The target was a ClpX-type ZB domain-containing protein from Alphaproteobacteria.

Target sequence: MHLAHKVNAHISRRRPHTICDACIAKALDIRHQQANRVTMALETTSDFDRGHGICQDCGKEQKVIRRA

Starting nanobody, numbered sequentially along the chain, as is the target: QVQLQESGGGLVQAGGSLRLSCAASGTFFIIAATGWYRQAPGKEREFVAAIYSDGSTNYADSVKGRFTISRDNAKNTVYLQMNSLKPEDTAVYYCAVEELNSRGKLSLVYWGQGTQVTVSS

Modelled complex:
Amino acid sequence: MHLAHKVNAHISRRRPHTICDACIAKALDIRHQQANRVTMALETTSDFDRGHGICQDCGKEQKVIRRA
Amino acid sequence: QVQLQESGGGLVQAGGSLRLSCAASGTFFIIAATGWYRQAPGKEREFVAAIYSDGSTNYADSVKGRFTISRDNAKNTVYLQMNSLKPEDTAVYYCAVEELNSRGKLSLVYWGQGTQVTVSS
Repeated sequence: MHLAHKVNAHISRRRPHTICDACIAKALDIRHQQANRVTMALETTSDFDRGHGICQDCGKEQKVIRRA
Repeated sequence: QVQLQESGGGLVQAGGSLRLSCAASGTFFIIAATGWYRQAPGKEREFVAAIYSDGSTNYADSVKGRFTISRDNAKNTVYLQMNSLKPEDTAVYYCAVEELNSRGKLSLVYWGQGTQVTVSS
């Protein structure tokens, strides 16, 4: 339904795996900026942890997000 | 200071098996995950497998059913058992640790230097 809900659900069902904005965008067939906007919003909540890590889709060390 | 040392790589025939080890030395605050990543010549590094603090595991689709990640906490070592190896598995394999800080948030990443796995046809 709502884009933020789709991004939230994608990250949450993979708990506690980490994923970067680019791989979220690819998985959901959305623009990178759309994924980034949502992950930045999720970062402000206590349920999500956005920081420096390794993306467990592409393997690159970068900014990633996980459901804590 | 934390250091990771991979071992167990080598040359093996297709269909064969290898067991990689990742031994950690030094002090981690909290380990979120230990994982294996690989990089073939001319390609970007890709995720292979990870084991998390709760013991759960995750595998890339390309290795599911053939590779198994496990952990020996007493030896501070993580293993990757690689069975039914294919030439496409040829790569340098790296282990990495994701550490959490005291607030339970993503903090630091540590990488090993890599071990070569070569699978001949």

All structures and binding effects described here were predicted by computation, and none is an experimental finding.

The first round changed the binder's leucine 100 to phenylalanine, glycine 104 to aspartate and leucine 106 to threonine, all in CDR3. Leu100 had grazed target Arg66, to which the Gly104 backbone was hydrogen bonded. Leu106 had rested against target Thr18, Asp49, Gly51 and Arg66, with a backbone hydrogen bond to Asp49. With these mutations in place, predicted binding fell sharply, and the starting design remained the parent. The variant could not be placed reliably on the target. Losing leucine's nonpolar bulk may have contributed, but no mutation could be singled out.

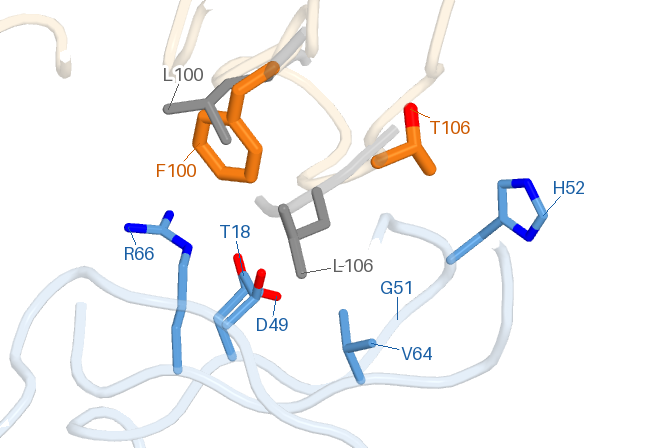
Leucine 106 to threonine and leucine 100 to phenylalanine, overlaid on the parent's pose near target Thr18, Asp49 and Arg66, with old side chains gray, new ones orange and target residues blue. Dashes in these pictures mark polar contacts in a single prediction; some don't hold up in repeat predictions, and the text doesn't count them.

Round 2 changed asparagine 58 to arginine in CDR2, where the asparagine had packed against and hydrogen bonded to target His17. Swapping in arginine left an about equally good predicted binder, and the parent was kept. Arg58 still touched His17, and it gained a salt bridge to target Asp57 and a hydrogen bond to the backbone of target Gln56. It also approached target Arg14, whose like charge may have offset those gains.

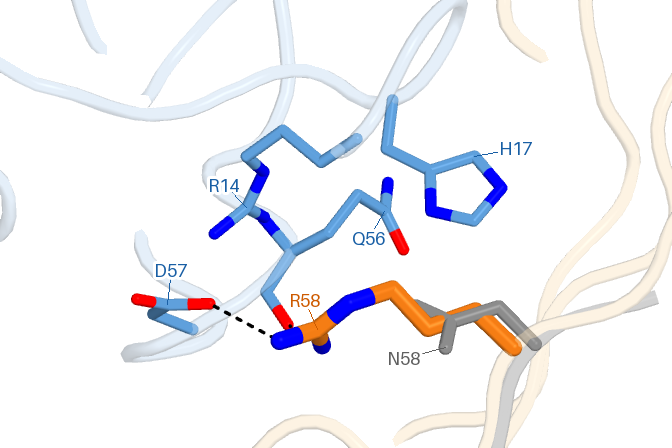
Asparagine 58 to arginine, with target Arg14, His17, Gln56 and Asp57.

Round 3 changed isoleucine 30 to arginine, at a CDR1 position without lasting target contact. Predicted binding was better than that of the parent, and the variant took its place. Arg30 also stayed clear of the target, while the binder's Leu106 lost its contact with target Thr18. The contacts did not explain the improvement.

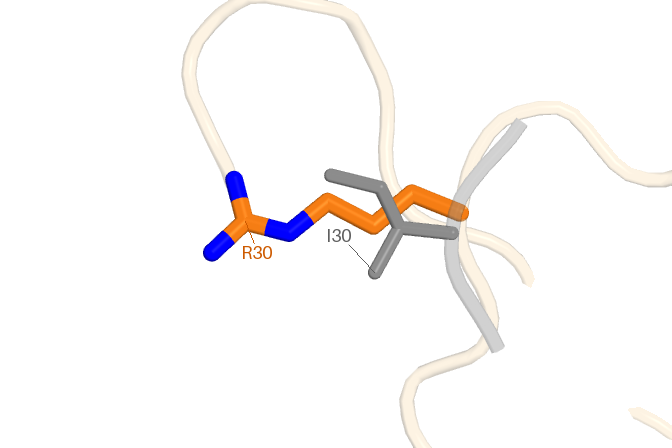
Isoleucine 30 to arginine, with no target residue close enough to draw.

Round 4 combined alanine 50 to leucine and tyrosine 52 to phenylalanine in CDR2 with valine 109 to threonine in CDR3. Ala50 had brushed target Gln56, and Tyr52 had lain against target Pro16, His17 and Gln56, hydrogen bonding to the last. Val109 had covered target Gly53, Ile54 and Glu61. In the model, the combination appeared to impair binding severely, and it was discarded. No dependable pose emerged. Crowding at position 50 or a polar group beside target Ile54 were possible causes that this round could not separate.

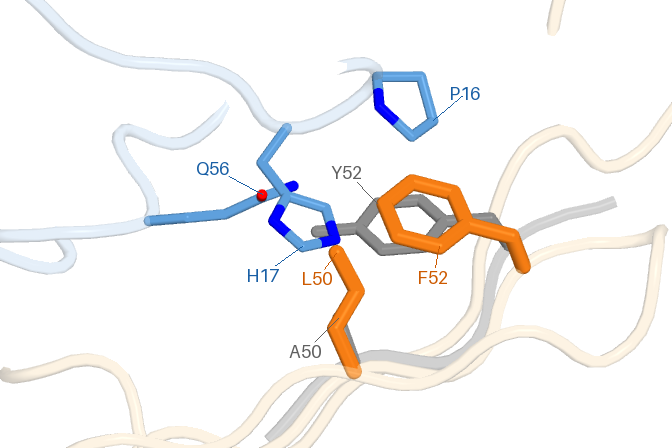
Tyrosine 52 to phenylalanine and alanine 50 to leucine, with target Pro16, His17 and Gln56.

Round 5 changed leucine 108 to isoleucine, at a CDR3 position with no persistent target contact. The mutation likely left predicted complex formation unaffected, and the parent stood. Ile108 made no regular contact either, as might be expected of a conservative exchange outside the contact surface.

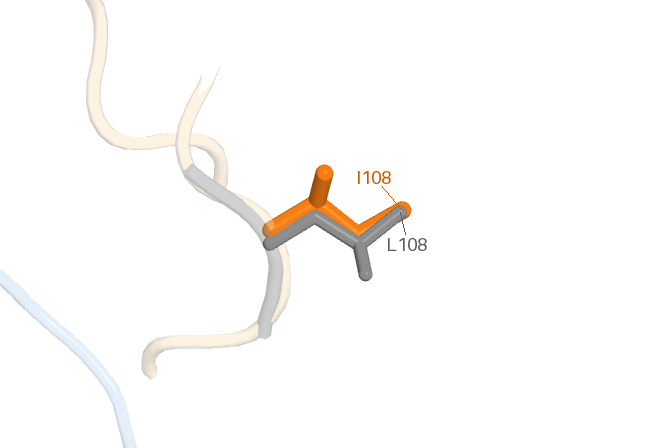
Leucine 108 to isoleucine, with no target residue within drawing range.

Round 6 changed leucine 106 to valine. In the parent, this leucine touched target Asp49, Gly51 and Arg66 and kept its backbone hydrogen bond to Asp49. With valine in place, computed binding dropped steeply, and the mutation was rejected. Val106 touched only target His52, while the binder's Lys105 lost target Asp49 and its Val109 lost target Gly53. The shorter side chain probably could not reach across the site, loosening the neighboring loop as well.

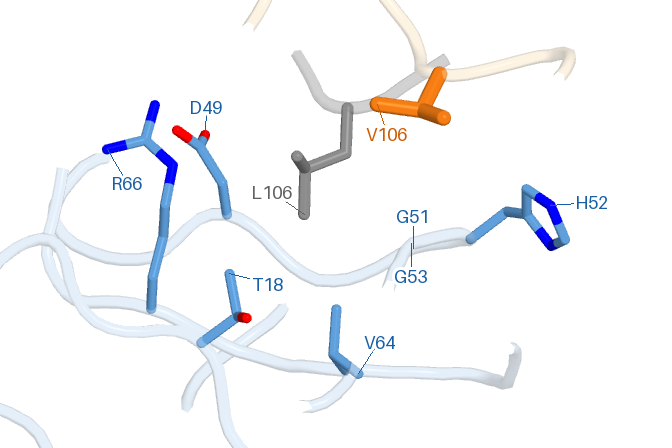
Leucine 106 to valine, with target residues including Asp49, Gly51, His52 and Arg66.

Round 7 changed valine 109 to lysine, replacing the side chain that lay on target Gly53, Ile54 and Glu61. The swap left a much weaker predicted binder and was not retained. The model found no convincing arrangement of the complex. Although lysine might have paired with Glu61, a long, charged side chain was probably a poor cover for the nonpolar Ile54.

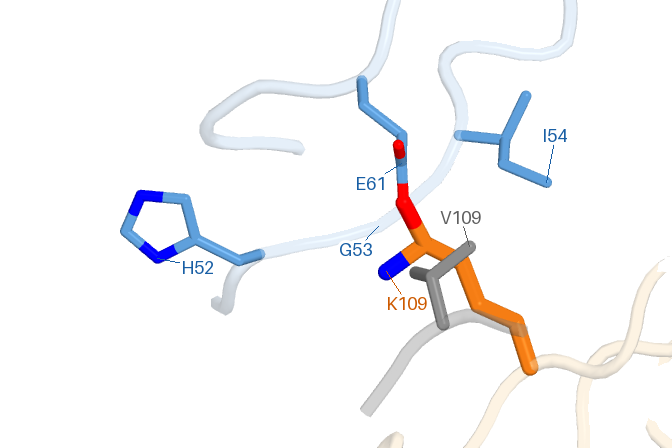
Valine 109 to lysine, with target His52, Gly53, Ile54 and Glu61.

Round 8 changed valine 109 to isoleucine, again at the contact with target Gly53, Ile54 and Glu61. Predicted binding was on par with that of the parent, which was kept. Ile109 preserved those contacts and added target His52, although the binder's Leu106 lost target Gly51. The site seemed to accept either branched hydrophobic residue, without rewarding the extra carbon.

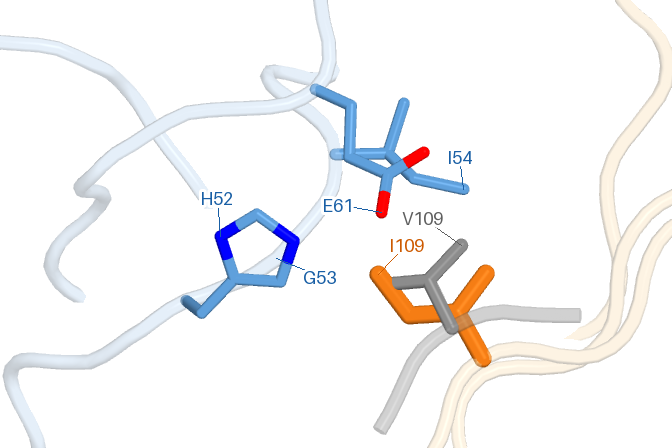
Valine 109 to isoleucine, with target His52, Gly53, Ile54 and Glu61.

Round 9 changed leucine 106 to phenylalanine, at the position contacting target Asp49, Gly51 and Arg66. The mutation appeared to impair modelled binding greatly and was set aside. Phe106 reached target Thr18 and Arg66 but lacked the Gly51 contact and the backbone bond to Asp49, and the binder's Lys105 also left Asp49. In this parent, the ring apparently failed to settle against the target strand carrying those residues.

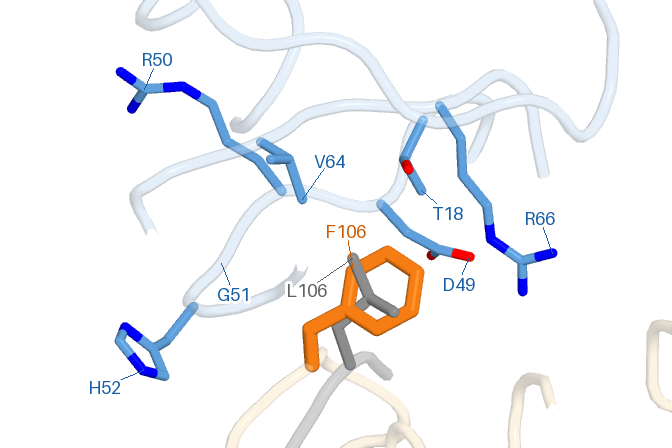
Leucine 106 to phenylalanine, with target residues including Thr18, Asp49, Gly51 and Arg66.

Round 10 changed glutamate 98 to threonine in CDR3. The glutamate had packed against target Ile54 and hydrogen bonded to its backbone and to target Gln56. According to the prediction, threonine likely left complex formation unaffected, so the parent was unchanged. Thr98 only skimmed Ile54, and the binder's Leu106 regained target Thr18. The glutamate's hydrogen bonds may have done little more than repay the cost of removing a charged group from water.

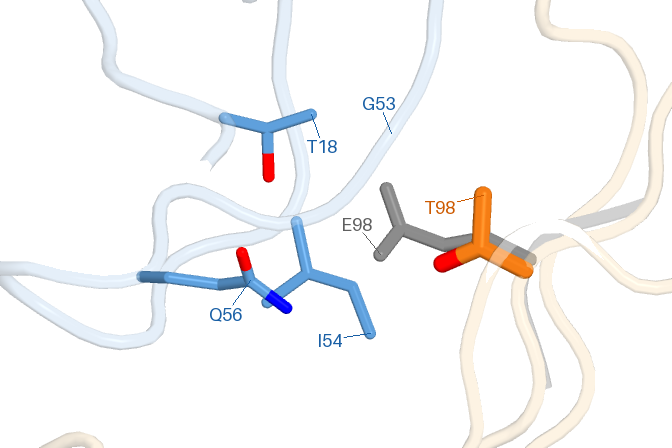
Glutamate 98 to threonine, with target Thr18, Gly53, Ile54 and Gln56.

Round 11 changed serine 107 to isoleucine in CDR3, where the serine had made glancing contact with target His52. With isoleucine in place, predicted binding fell markedly, and the variant was dropped. It had no reliable pose, and the serine's slight contact did not account for the loss. A bulky residue branched close to the backbone may have distorted the loop beside position 106.

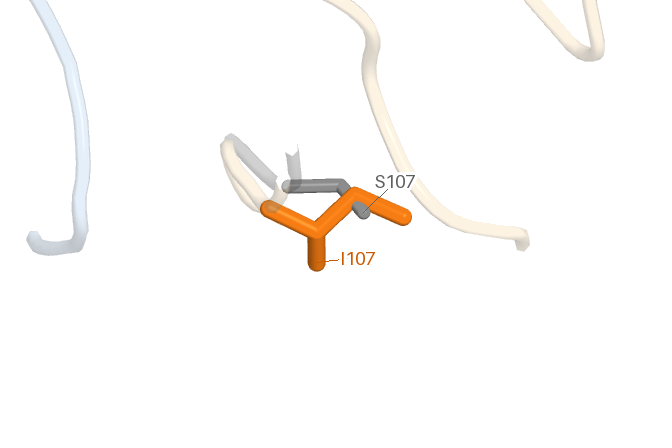
Serine 107 to isoleucine, with no target residue near enough to show.

Round 12 combined serine 56 to aspartate and asparagine 58 to isoleucine in CDR2 with serine 107 to asparagine in CDR3. Ser56 had grazed target Pro16, Asn58 had hydrogen bonded to target His17, and Ser107 had brushed target His52. Swapping in all three left a comparable predicted binder, and the parent stayed. Asp56 formed a salt bridge with target Arg15, Ile58 lay against His17, and Asn107 remained marginal. The binder's Leu106 traded its backbone bond to target Asp49 for one with the His52 backbone, and its Tyr52 bonded to the Pro16 backbone. Contacts from the binder's Tyr37 and Lys105 were lost, so gains and losses may have cancelled.

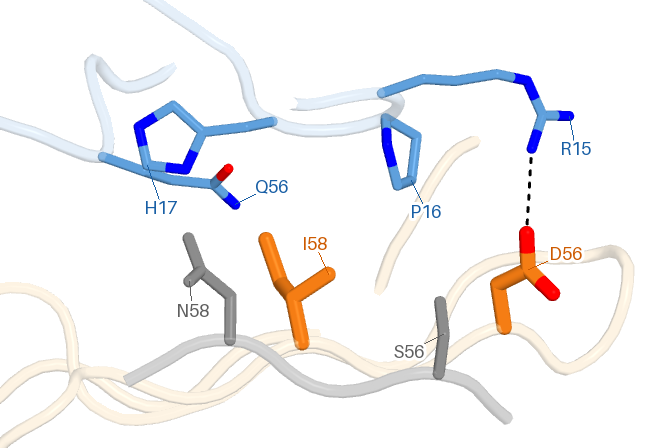
Asparagine 58 to isoleucine and serine 56 to aspartate, with target Arg15, Pro16, His17 and Gln56.

Round 13 changed alanine 96 to glutamine at the base of CDR3, where the alanine lightly touched target Ile54. Predicted binding was far worse than that of the parent, which was retained. No trustworthy complex was obtained. The binder's Tyr37, Val109 and Trp111 already surrounded Ile54, probably leaving little room for a longer, polar side chain.

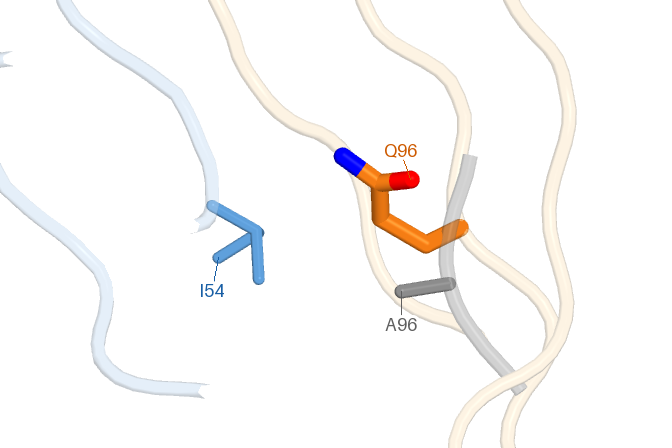
Alanine 96 to glutamine, with target Ile54.

Round 14 changed asparagine 58 to serine, lysine 105 to phenylalanine and leucine 106 to glutamate. Asn58 had bonded to target His17, Lys105 had leaned on target Asp49, and Leu106 had contacted target Asp49, Gly51 and Arg66. Together the mutations appeared to weaken computed binding drastically, and none was kept. The pose was too uncertain to assign contacts. Placing glutamate near the acidic Asp49 was a plausible cause, though it was not tested alone.

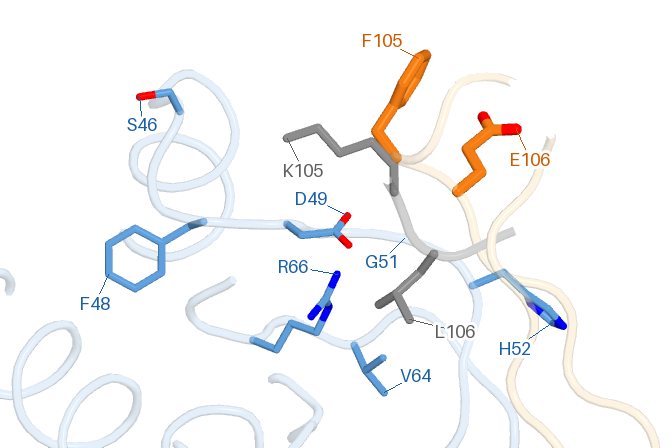
Lysine 105 to phenylalanine and leucine 106 to glutamate, overlaid on the parent's pose near target Phe48, Asp49, Gly51 and Arg66.

Round 15 combined alanine 33 to leucine in CDR1 with tyrosine 52 to phenylalanine and leucine 106 to phenylalanine. Ala33 had skimmed target Gln56, Tyr52 had contacted target Pro16, His17 and Gln56, and Leu106 had sat against target Asp49, Gly51 and Arg66. The combination likely favored complex formation in the model, and it became the new parent.

Leu33 still only brushed Gln56, but Phe52 now lay on target Pro16, Thr18 and Arg66. Phe106 spread across target Thr18, Asp49 through His52, Val64 and Arg66, with a backbone hydrogen bond to the His52 backbone. The binder's Asp54 gained a salt bridge to target Arg15 and its Asn58 bonded to target Gln56, while its Tyr37 lost target Gly59 and its Lys105 lost Asp49. Since Phe106 alone had fared badly, its fit apparently depended on one or both accompanying mutations, perhaps through the two rings meeting Thr18 and Arg66 together.

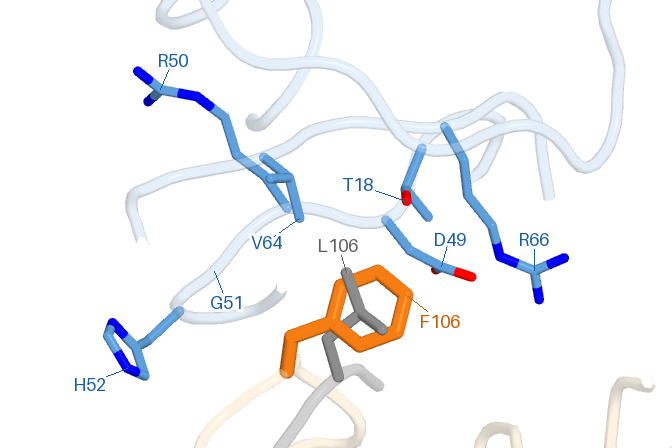
Leucine 106 to phenylalanine, with target Thr18, Asp49 through His52, Val64 and Arg66.

Round 16 changed glutamate 98 to asparagine. In the new parent, the glutamate lay against target Gly53 and Ile54 and bonded to the Ile54 backbone. With asparagine in place, predicted binding rose, and the mutation was carried forward. Asn98 hydrogen bonded to the backbone of target His52, and the binder's Lys105 gained a salt bridge to target Glu43. A neutral amide may have suited this strand by bonding to it without burying a charge, which threonine had not done in the earlier parent.

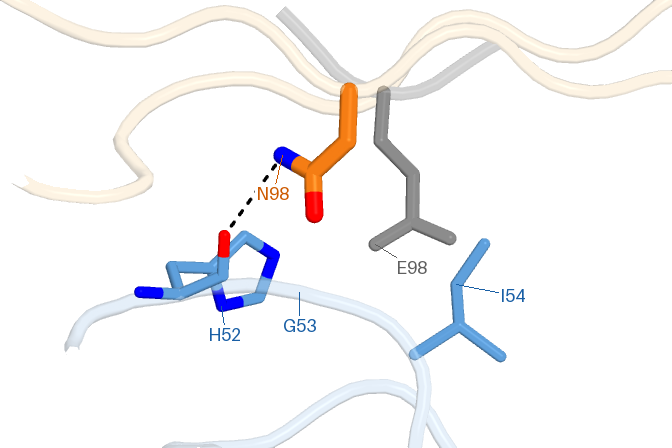
Glutamate 98 to asparagine, with target His52, Gly53 and Ile54.

Round 17 changed threonine 57 to tyrosine in CDR2, where the threonine had grazed target Pro16. Swapping in tyrosine gave a stronger predicted binder, which became the parent. Tyr57 itself remained at the fringe of Pro16, but the binder's Ser56 now packed against that proline and its Asp54 gained a salt bridge to target Arg66. The benefit was probably indirect, arising from how CDR2 sat on the target.

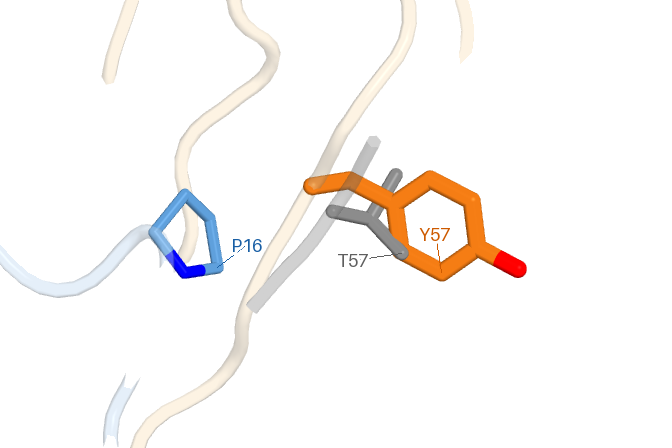
Threonine 57 to tyrosine, with target Pro16.

Round 18 changed phenylalanine 106 to valine. The phenylalanine had spanned target Thr18, Asp49 through His52, Val64 and Arg66, with backbone hydrogen bonds to the Arg50 and His52 backbones. Predicted binding was far below that of the parent, and Phe106 was kept. The variant could not be positioned with any certainty. As in round 6, valine was probably too short to fill the site.

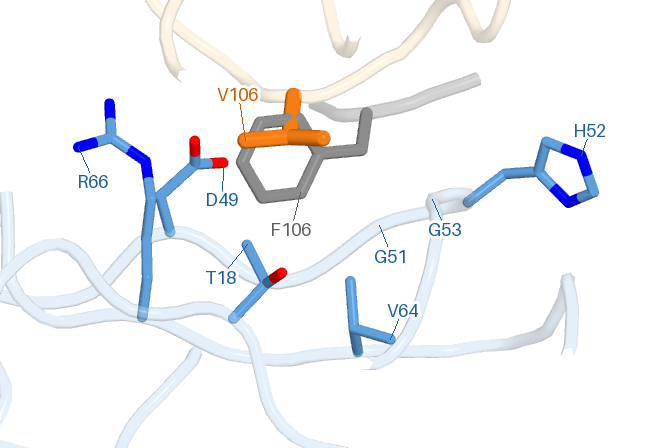
Phenylalanine 106 to valine, with target residues including Thr18, Gly51, His52, Val64 and Arg66.

Round 19 changed phenylalanine 106 to tryptophan, at the same broad contact around target Gly51 and Val64. The mutation appeared to have little effect on modelled binding, and the parent was retained. Trp106 packed against target Thr18, Asp49, Gly51, Val64 and Arg66 and kept the backbone bond to His52, but not that to Arg50. The site seemed to accommodate a larger ring without benefiting from it.

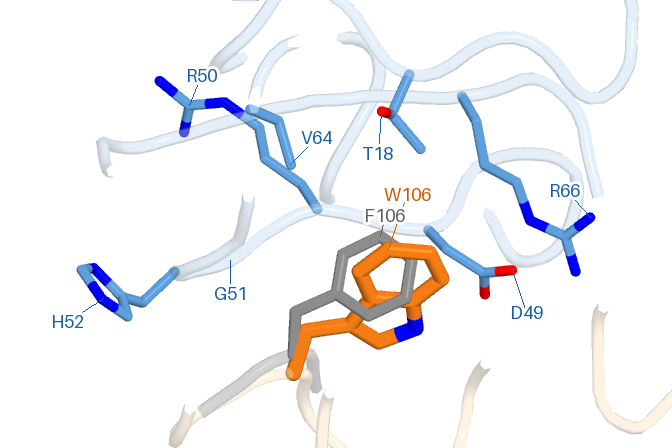
Phenylalanine 106 to tryptophan, with target Thr18, Asp49 through His52, Val64 and Arg66.

The best design was therefore that of round 17, carrying Arg30, Leu33, Phe52, Tyr57, Asn98 and Phe106. Its interface was modelled with confidence, and it was predicted to bind far better than the starting nanobody.

Final sequence: QVQLQESGGGLVQAGGSLRLSCAASGTFFRIALTGWYRQAPGKEREFVAAIFSDGSYNYADSVKGRFTISRDNAKNTVYLQMNSLKPEDTAVYYCAVNELNSRGKFSLVYWGQGTQVTVSS

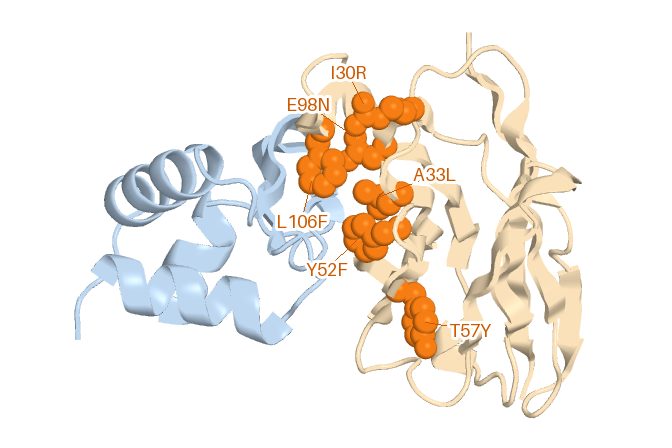
The final complex, with the target pale blue, the binder pale orange and side chains that differ from the start shown as orange spheres.

Overall, the predictions favored a binder that covered two patches of this target. The first, around target Thr18, Gly51, Val64 and Arg66, called for a large hydrophobic residue at binder position 106. Phenylalanine or tryptophan served alongside Leu33 and Phe52, although phenylalanine alone was a poor replacement for leucine. The second, target Ile54, was enclosed by the binder's Tyr37, Trp111 and a branched hydrophobic residue at 109, either valine or isoleucine.

Around these patches, the favored design bonded to the target's His52 backbone through Asn98 and the Phe106 backbone. It also paired its Asp54 with target Arg15 and Arg66, and met target Gln56 with Phe47 and Asn58, the latter a tolerant position. Its Arg30 and Tyr57 helped with little or no direct contact. The predictions argued against valine at 106, lysine at 109, glutamine at 96 and isoleucine at 107, and, less conclusively, against polar or acidic residues at 106.